Fitting a nanobody to a SnoaL-like domain-containing protein

A proline on a loop is the landmark of the site considered here, on a SnoaL-like domain-containing protein. Proline offers a rigid, nonpolar ring to rest against and a backbone carbonyl that can accept hydrogen bonds. The binder is a nanobody of 118 residues. All structures and binding effects described here are computed, and none is measured.

Target sequence: MRAAFAAINAGDWESMIAGMAPTFTYRFYGDHALSGERHTSAALRLWWQRTERLLPGTVFRVDDVLVAGWPWSTRVATRVTVDAGLPDGSRYDNVVMQFMRMRWGKITEVRTLEDTAVLARALDRLAAAGLAEAHAAPITDASTTYPSTTDASTTDPATATPTGRGRRTR

Starting nanobody: QVQLQESGGGLVQPGGSLRLSCAASGFTFDTLFMSWVRQAPGEGREWVSSILLSGGTTYYADSVKGRFTIARDNVKNTLYLLMDSLKSDDTAVYYCARQDKGSPFTSWGQGTQVTVSS

Structure prediction before any mutation:
């Protein structure tokens, strides 16, 4: 778990996505641009891309980790400090609580809560500075480009069109 | 190390335009934003504008939004501030600054004077 945050701090959130089980739930609580529930790697990738646009240079520090259960059914709780610089020179500081489930080293469930008041103020500052995405609708599986109940329309990235045939660089 | 050198300031009438430049060297992968910050006589420093180096997203203070444009030239390693519709309240020393990951402004230039006078 600490290695996953070290990779994210180095800008490699694709390693986190690779650690997800084929079937998973990724939920960020609240009602804001980073909230919502995702079950596909495509939606989760869009979510991380938004996170990079909204809070670039974010640094995660794992303050505590609790692990319980067996290799085939593991529960993990983390307390994480989040720091970022905002474009006006001010700081974003927050605390993140996560509960996760794992099976055989693959993550099947992530449930995340940050201090929503702190996050909302930071998103408001970003929107006021001209970043409209700070108030955008949450990214869900419906945010992908494929027209079905499980494959959704594009988001702000221009390649946010479809499927395993990709869409970002063709 | 990082060196920042501003230029392009001067005296201009209200409603006029100027282009400020900041020659930069020693960029690191840790540099997150390049910014313009100004200081009027007898006042504290005021953030003006920033550009995110990893995607070119731009940010503006309300006081300059719609009048100022921040831009960069990666070939020349130069940051610009294009100032239009200048007002007397824009009179200040303008500094180029950088902001690293998780830090407030860490490096500053020497500044260039902009004077808007009737």
């Amino acid at each position: 778990m600490r290695a996953a945050f070290a990779a994210i701090n180095a800008g490699d959130w694709e390693s986190m996505i690779a650690g997800m089980a084929p079937t998973f739930t990724y939920r960020f609580y609240g009602d804001h641009a980073l909230s919502g529930e995702r079950h596909t790697s495509a939606a989760l990738r869009l979510w991380w891309q938004r996170t990079e646009r909204l809070l670039p240079g974010t640094v995660f520090r794992v303050d505590d980790v609790l692990v319980a259960g067996w290799p085939w059914s593991t529960r993990v709780a983390t307390r994480v400090t989040v720091d970022a610089g905002l474009p006006d020179g001010s700081r974003y500081d927050n605390v993140v609580m996560q509960f996760m489930r794992m099976r055989w080293g693959k993550i099947t469930e992530v449930r995340t809560l940050e201090d929503t008041a702190v996050l909302a103020r930071a998103l408001d500052r970003l929107a006021a500075a001209g970043l409209a995405e700070a108030h955008a609708a949450p990214i869900t599986d419906a945010s992908t480009t494929y027209p079905s109940t499980t494959d959704a329309s594009t988001t702000d990235p221009a390649t946010a069109t479809p499927t395993g045939r990709g869409r970002r660089t063709r | 190390q990082v060196q920042l050198q501003e230029s392009g300031g001067g005296l201009v009438q209200p409603g006029g335009s100027l282009r400020l430049s900041c020659a930069a060297s020693g960029f690191t992968f840790d540099t997150l934003f390049m910014s313009w910050v100004r200081q009027a006589p007898g006042e504290g420093r005021e953030w003006v504008s920033s550009i995110l180096l990893s995607g070119g997203t731009t940010y503006y203070a309300d006081s300059v939004k719609g009048r100022f444009t921040i831009a960069r030239d990666n070939v020349k390693n130069t940051l610009y501030l294009l100032m239009d519709s200048l007002k007397s309240d824009d009179t200040a020393v303008y500094y180029c600054a950088r902001q690293d990951k998780g830090s407030p402004f860490t490096s500053w230039g020497q500044g260039t004077q902009v004077t808007v006078s009737s």

Numbering runs sequentially along each chain, with no antibody scheme. The landmark is target Pro87, which binder Phe33, Trp47, Ser50 and Tyr59 surround in the starting model. Target loops at Pro56 and Gly57 and around Leu131 extend the site. Every edit is to the binder, and each variant is built on and compared with the parent, meaning the best design so far.

Predicted binding after changing leucine 52 to glycine is much weaker. In the parent, this CDR2 leucine rests against target Pro56, while the variant has no reliable placement on the target. Glycine removes the side chain and loosens the backbone, and either effect could be responsible.

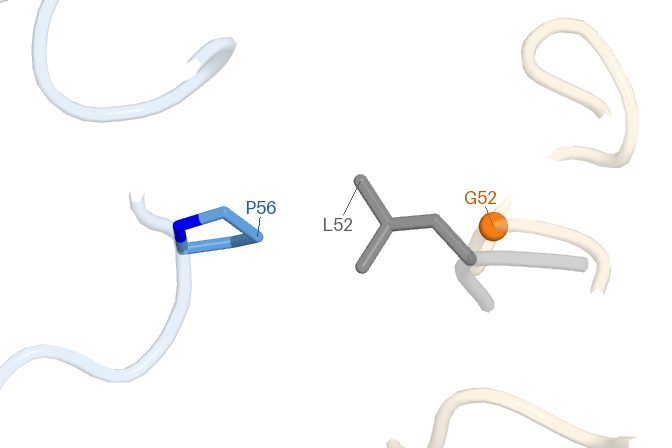
Leucine 52 to glycine near target Pro56, overlaid on the parent's pose, with the old side chain in gray, the new residue in orange and the target's residues in blue. These views use one predicted model apiece and draw its polar contacts as dashes; the text follows the consensus of the predictions, so the two can differ.

The edit phenylalanine 105 to serine is a large predicted setback. The parent's CDR3 ring lies against target Asp88 and Gly89, and without it the binding arrangement is uncertain. A glycine leaves its backbone exposed to a flat ring, and serine is probably too small to cover that surface.

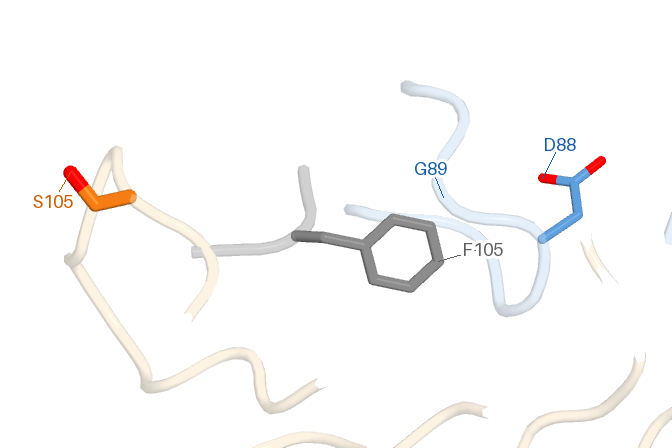
Phenylalanine 105 to serine on the parent's pose, with target Asp88 and Gly89.

Relative to the parent, threonine 58 to leucine with phenylalanine 105 to histidine sharply lowers computed affinity. Binder Thr58, in CDR2, has no lasting target contact, and the variant yields no dependable complex. Histidine keeps a ring but is smaller and more polar, so it may suit target Asp88 and Gly89 less well, although the two edits cannot be separated.

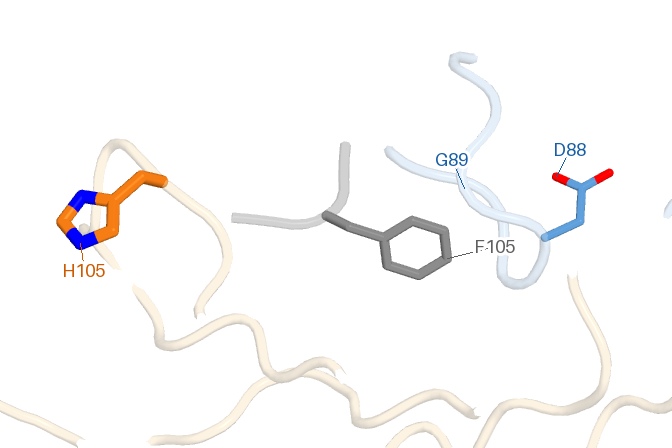
Phenylalanine 105 to histidine on the parent's pose, with target Asp88 and Gly89.

The effect of leucine 32 to arginine is greatly reduced target engagement in the model. This CDR1 leucine covers target Pro56 and Gly57, whereas the arginine variant cannot be positioned with confidence. Neither target residue offers a countercharge, so a long, charged side chain is plausibly a poor match.

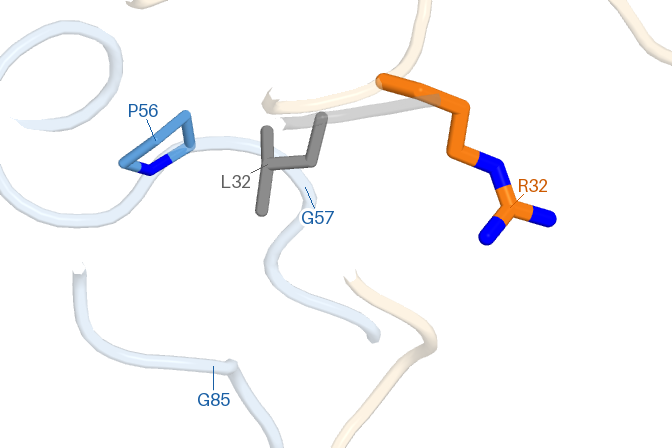
Leucine 32 to arginine, with target Pro56, Gly57 and Gly85.

If leucine 32 to valine and glycine 102 to aspartate are combined, binding is expected to be badly compromised. Binder Gly102, in CDR3, only grazes target Gly57, Gly85 and Arg91 in the parent, and the variant's contacts are unresolved. Valine may fall short of target Pro56, or aspartate may crowd a close approach of the two chains.

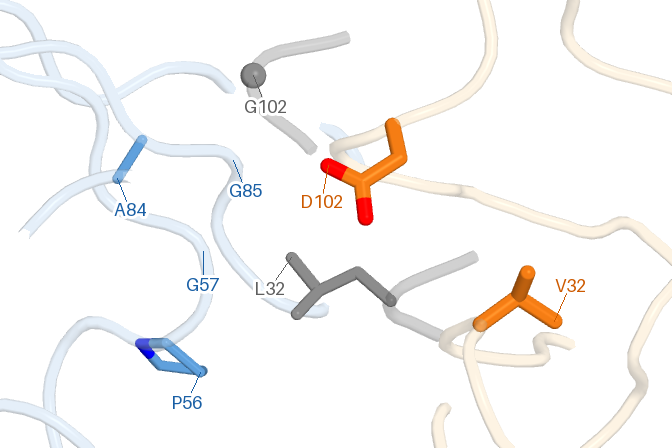
Glycine 102 to aspartate and leucine 32 to valine on the parent's pose, with target Pro56, Gly57, Ala84 and Gly85.

Carrying tyrosine 59 to glutamine, the nanobody is predicted to bind far worse than the parent. The CDR2 tyrosine bridges target Pro87 and the nearby Ala129 and Leu131, while glutamine gives no trustworthy fit. All three partners are nonpolar, and a flexible amide is probably a poor substitute for a broad ring.

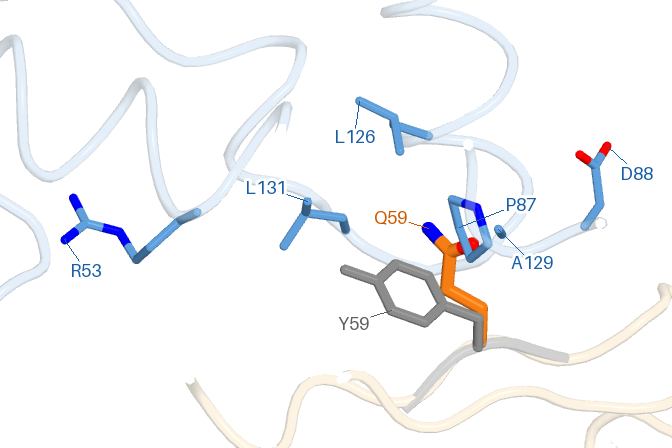
Tyrosine 59 to glutamine on the parent's pose, with target residues including Pro87, Ala129 and Leu131.

Modelled binding after leucine 52 to glycine plus proline 104 to glycine is much weaker. Binder Pro104, in CDR3, merely brushes target Gly89 in the parent, and the variant has no clear docking position. Removing the leucine that meets target Pro56 is already very costly alone, so this pair says little about position 104.

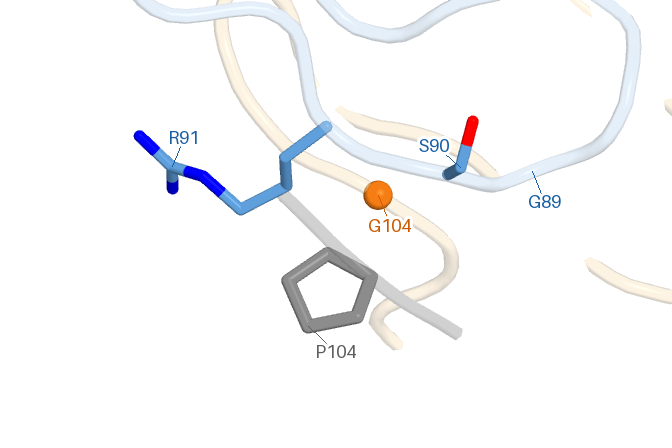
Proline 104 to glycine, with target Gly89, Ser90 and Arg91.

Together, serine 103 to glutamate and threonine 106 to asparagine are a predicted improvement. Neither CDR3 position holds a steady target contact before or after, but binder Pro104 now sits firmly against target Gly89. The edits may adjust the shape of the loop, though the contacts do not show which one matters. Both are carried forward in the new parent.

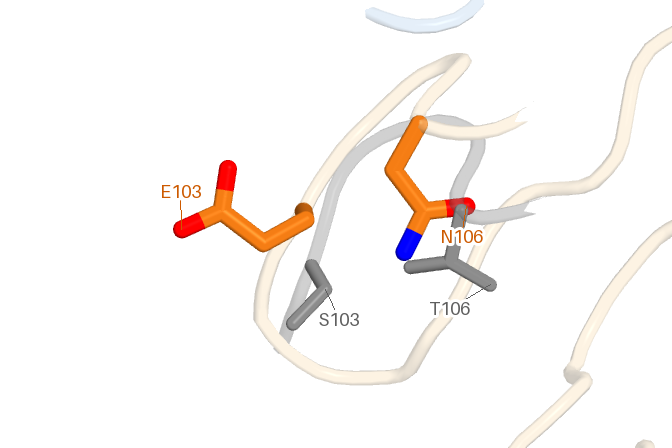
Serine 103 to glutamate and threonine 106 to asparagine, with no target residue near enough to draw.

Against this parent, leucine 52 to glutamate with lysine 101 to serine greatly lowers predicted affinity. Binder Leu52 meets target Pro56 and binder Lys101, in CDR3, leans on target Gly57, but the variant cannot be placed reliably. A charge beside the proline ring or the loss of lysine's long carbon chain could each contribute.

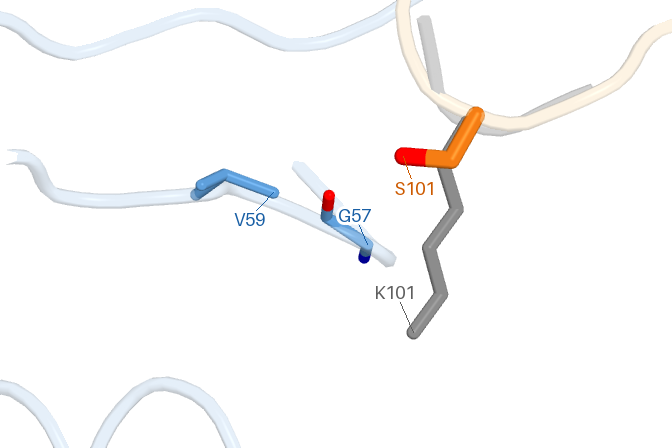
Lysine 101 to serine on the parent's pose, with target Gly57 and Val59.

The effect of serine 50 to phenylalanine with proline 104 to glutamine is a steep fall in computed engagement. In the parent, Ser50 of CDR2 touches target Pro87 and hydrogen bonds to its backbone, while binder Pro104 meets target Gly89. No convincing complex emerges for the variant. Phenylalanine cannot supply that side-chain bond and may be too bulky, though the glutamine may share the blame.

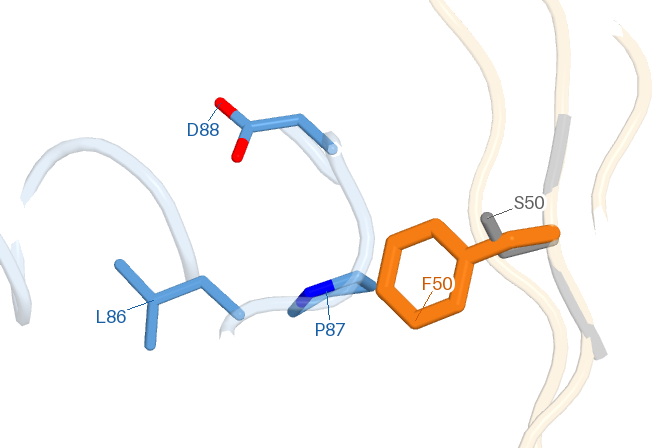
Serine 50 to phenylalanine on the parent's pose, with target Leu86, Pro87 and Asp88.

If serine 35 to phenylalanine is paired with lysine 101 to threonine, binding is expected to suffer severely. Binder Ser35, in CDR1, lies just within reach of target Pro87, and the variant's placement is uncertain. A large ring might obstruct the space around that proline, while threonine might not reach target Gly57 as lysine does.

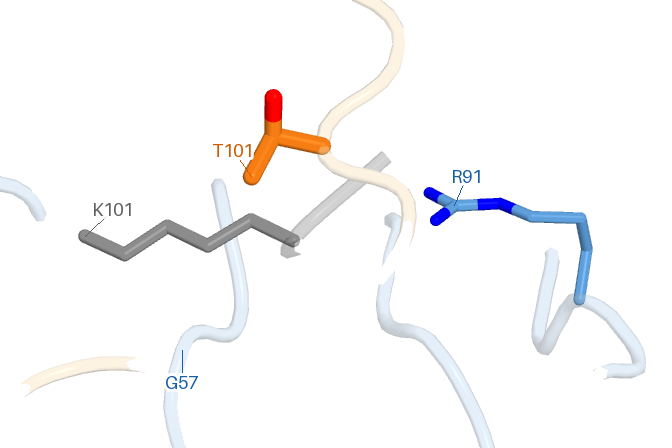
Lysine 101 to threonine, with target Gly57 and Arg91.

Carrying serine 35 to methionine alone, the nanobody is predicted to bind far worse than the parent. The serine's light touch on target Pro87 again gives way to an unresolved complex. Since even a flexible larger side chain fares badly, the likely lesson is that this position has little spare room.

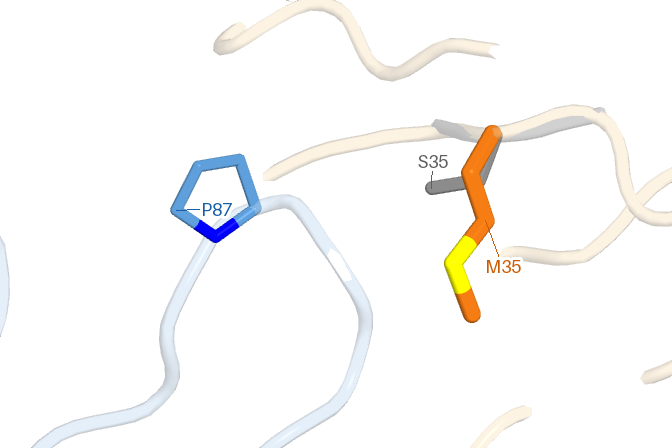
Serine 35 to methionine on the parent's pose, with target Pro87.

Predicted binding after leucine 52 to valine with glycine 102 to tyrosine is weaker. In the parent, the leucine contacts target Pro56 and the glycine skims target Arg91. The variant has no dependable pose, though its loss is milder than with the other edits at position 52. Valine may preserve some nonpolar contact, but its effect cannot be separated from the tyrosine's.

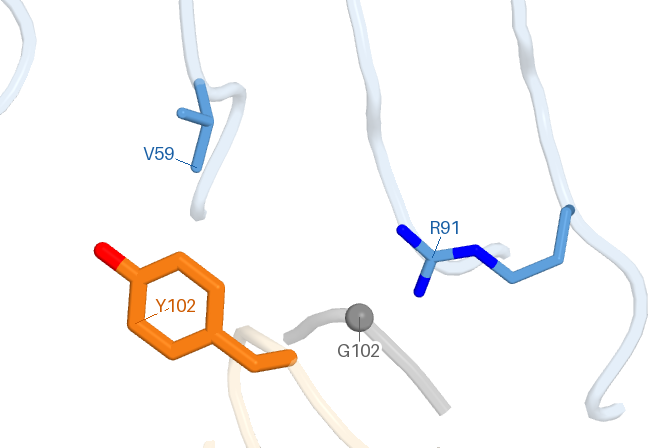
Glycine 102 to tyrosine, with target Val59 and Arg91.

The pair phenylalanine 33 to leucine and phenylalanine 105 to leucine is a major computed setback. The parent's Phe33, in CDR1, covers target Leu86 and Pro87, and its Phe105 covers target Asp88 and Gly89. With two leucines, no secure fit is found. Nonpolar character alone seems insufficient, and at least one position probably needs a ring's size or flatness.

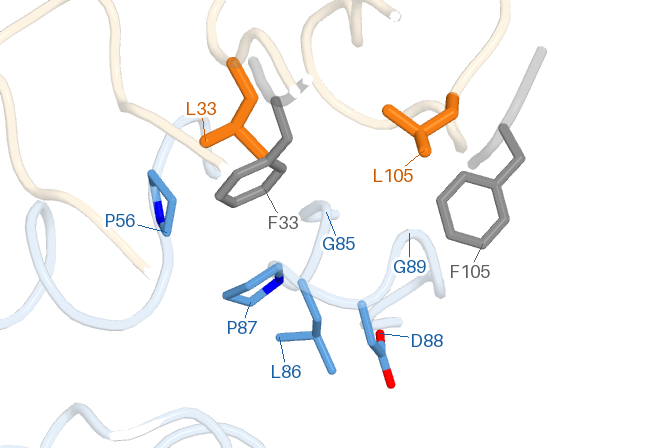
Phenylalanine 33 to leucine and phenylalanine 105 to leucine, with target Pro56 and Gly85 through Gly89.

Compared with the parent, aspartate 30 to serine with glutamate 103 to arginine markedly lowers modelled affinity. Neither Asp30 in CDR1 nor Glu103 in CDR3 touches the target consistently, and the variant's pose is unclear, so contacts do not explain this large loss. Both edits make the binder more positive, which might be unfavorable near target Arg91.

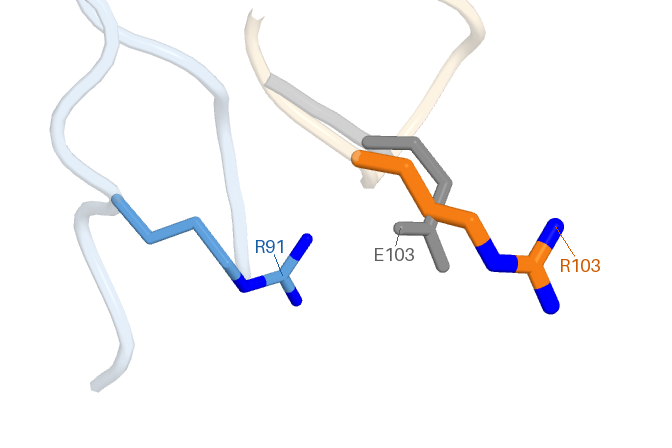
Glutamate 103 to arginine on the parent's pose, with target Arg91.

The effect of glutamine 99 to threonine is improved predicted engagement. In the parent, this CDR3 glutamine hydrogen bonds to the backbone of target Pro87, while threonine makes no persistent contact. The contacts therefore do not account for the gain. Perhaps the shorter side chain lets the target loop settle more easily. The edit is kept, and this variant becomes the parent.

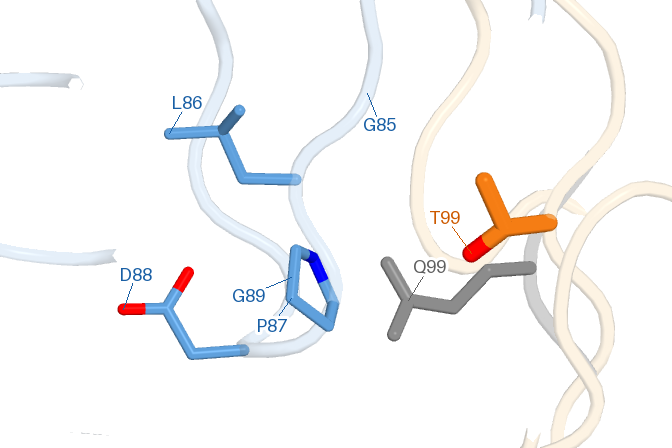
Glutamine 99 to threonine, with target Gly85 through Gly89.

If glycine 55 to threonine and proline 104 to glycine are made together, binding is expected to improve. Position 55, in CDR2, has no stable target contact either way. Binder Pro104 by now presses on target Gly85, Gly89 and Arg91, whereas glycine only brushes target Gly89, Ser90 and Arg91. However, binder Phe105 gains a backbone-to-backbone hydrogen bond with target Gly89. Glycine's flexibility may let the chains align, although neither edit is isolated here. Both pass into the parent.

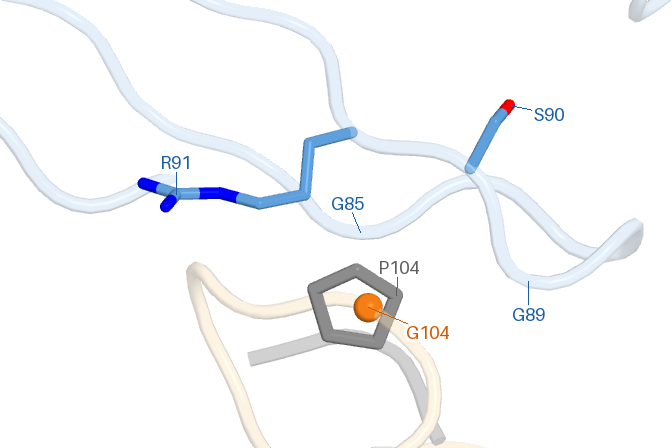
Proline 104 to glycine, with target Gly85, Gly89, Ser90 and Arg91.

Carrying phenylalanine 105 to arginine, the nanobody is predicted to bind worse than the parent. The ring's contacts with target Asp88 and Gly89 disappear, along with the backbone bond, and arginine forms nothing lasting in their place. One might expect a salt bridge to target Asp88, but this patch seems to serve better as a surface for a ring.

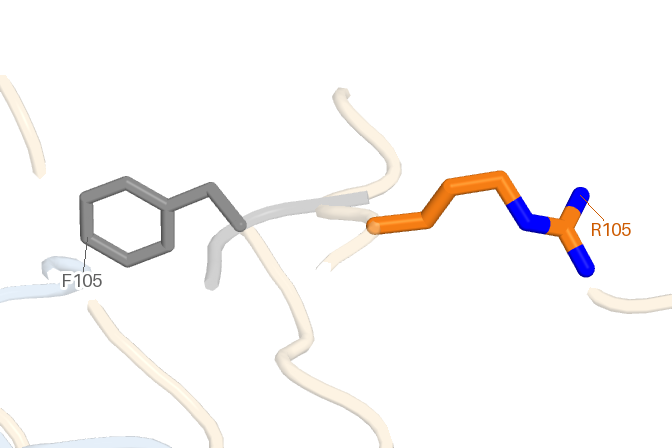
Phenylalanine 105 to arginine, with the parent overlaid on the variant's pose and no target residue near enough to draw.

The best design overall therefore carries glycine 55 to threonine, glutamine 99 to threonine, serine 103 to glutamate, proline 104 to glycine and threonine 106 to asparagine. Its predicted binding is far better than the start's, and its interface is modelled with moderate confidence.

Final nanobody: QVQLQESGGGLVQPGGSLRLSCAASGFTFDTLFMSWVRQAPGEGREWVSSILLSTGTTYYADSVKGRFTIARDNVKNTLYLLMDSLKSDDTAVYYCARTDKGEGFNSWGQGTQVTVSS

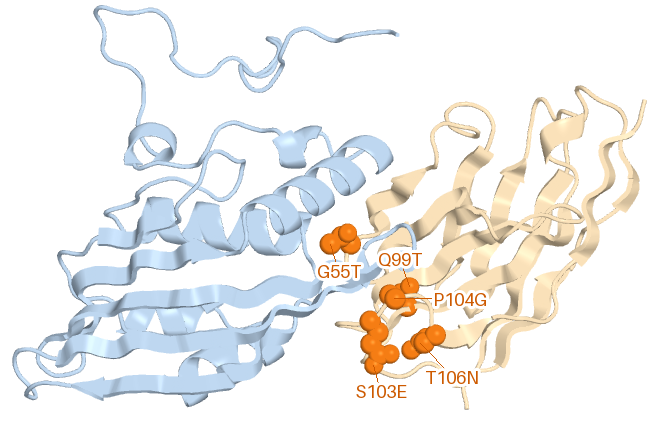
The whole final complex, with the target in pale blue, the binder in pale orange and side chains that differ from the start as orange spheres.

The predictions favor a binder that surrounds target Pro87 with aromatic side chains, here Phe33, Trp47 and Tyr59, and keeps small residues at positions 35 and 50. Binder Trp47 and Ser50 also hydrogen bond to that proline's backbone. Target Pro56 is best matched by leucines at binder positions 32 and 52, with binder Lys101 resting on target Gly57. Against target Asp88 and Gly89, phenylalanine is the preferred residue at binder position 105.

Backbone hydrogen bonds complete the modelled interface, linking binder Tyr60 to target Ala129, binder Lys65 to target Ala128, binder Gly102 to target Gly57 and Arg91, and binder Phe105 to target Gly89. In CDR3 the predictions favor Thr99 and, in the combinations tried, Glu103, Gly104 and Asn106, all of which touch the target little or not at all. They disfavor shrinking the nonpolar contact residues, replacing them with polar or charged ones, and adding bulk at the small positions beside target Pro87.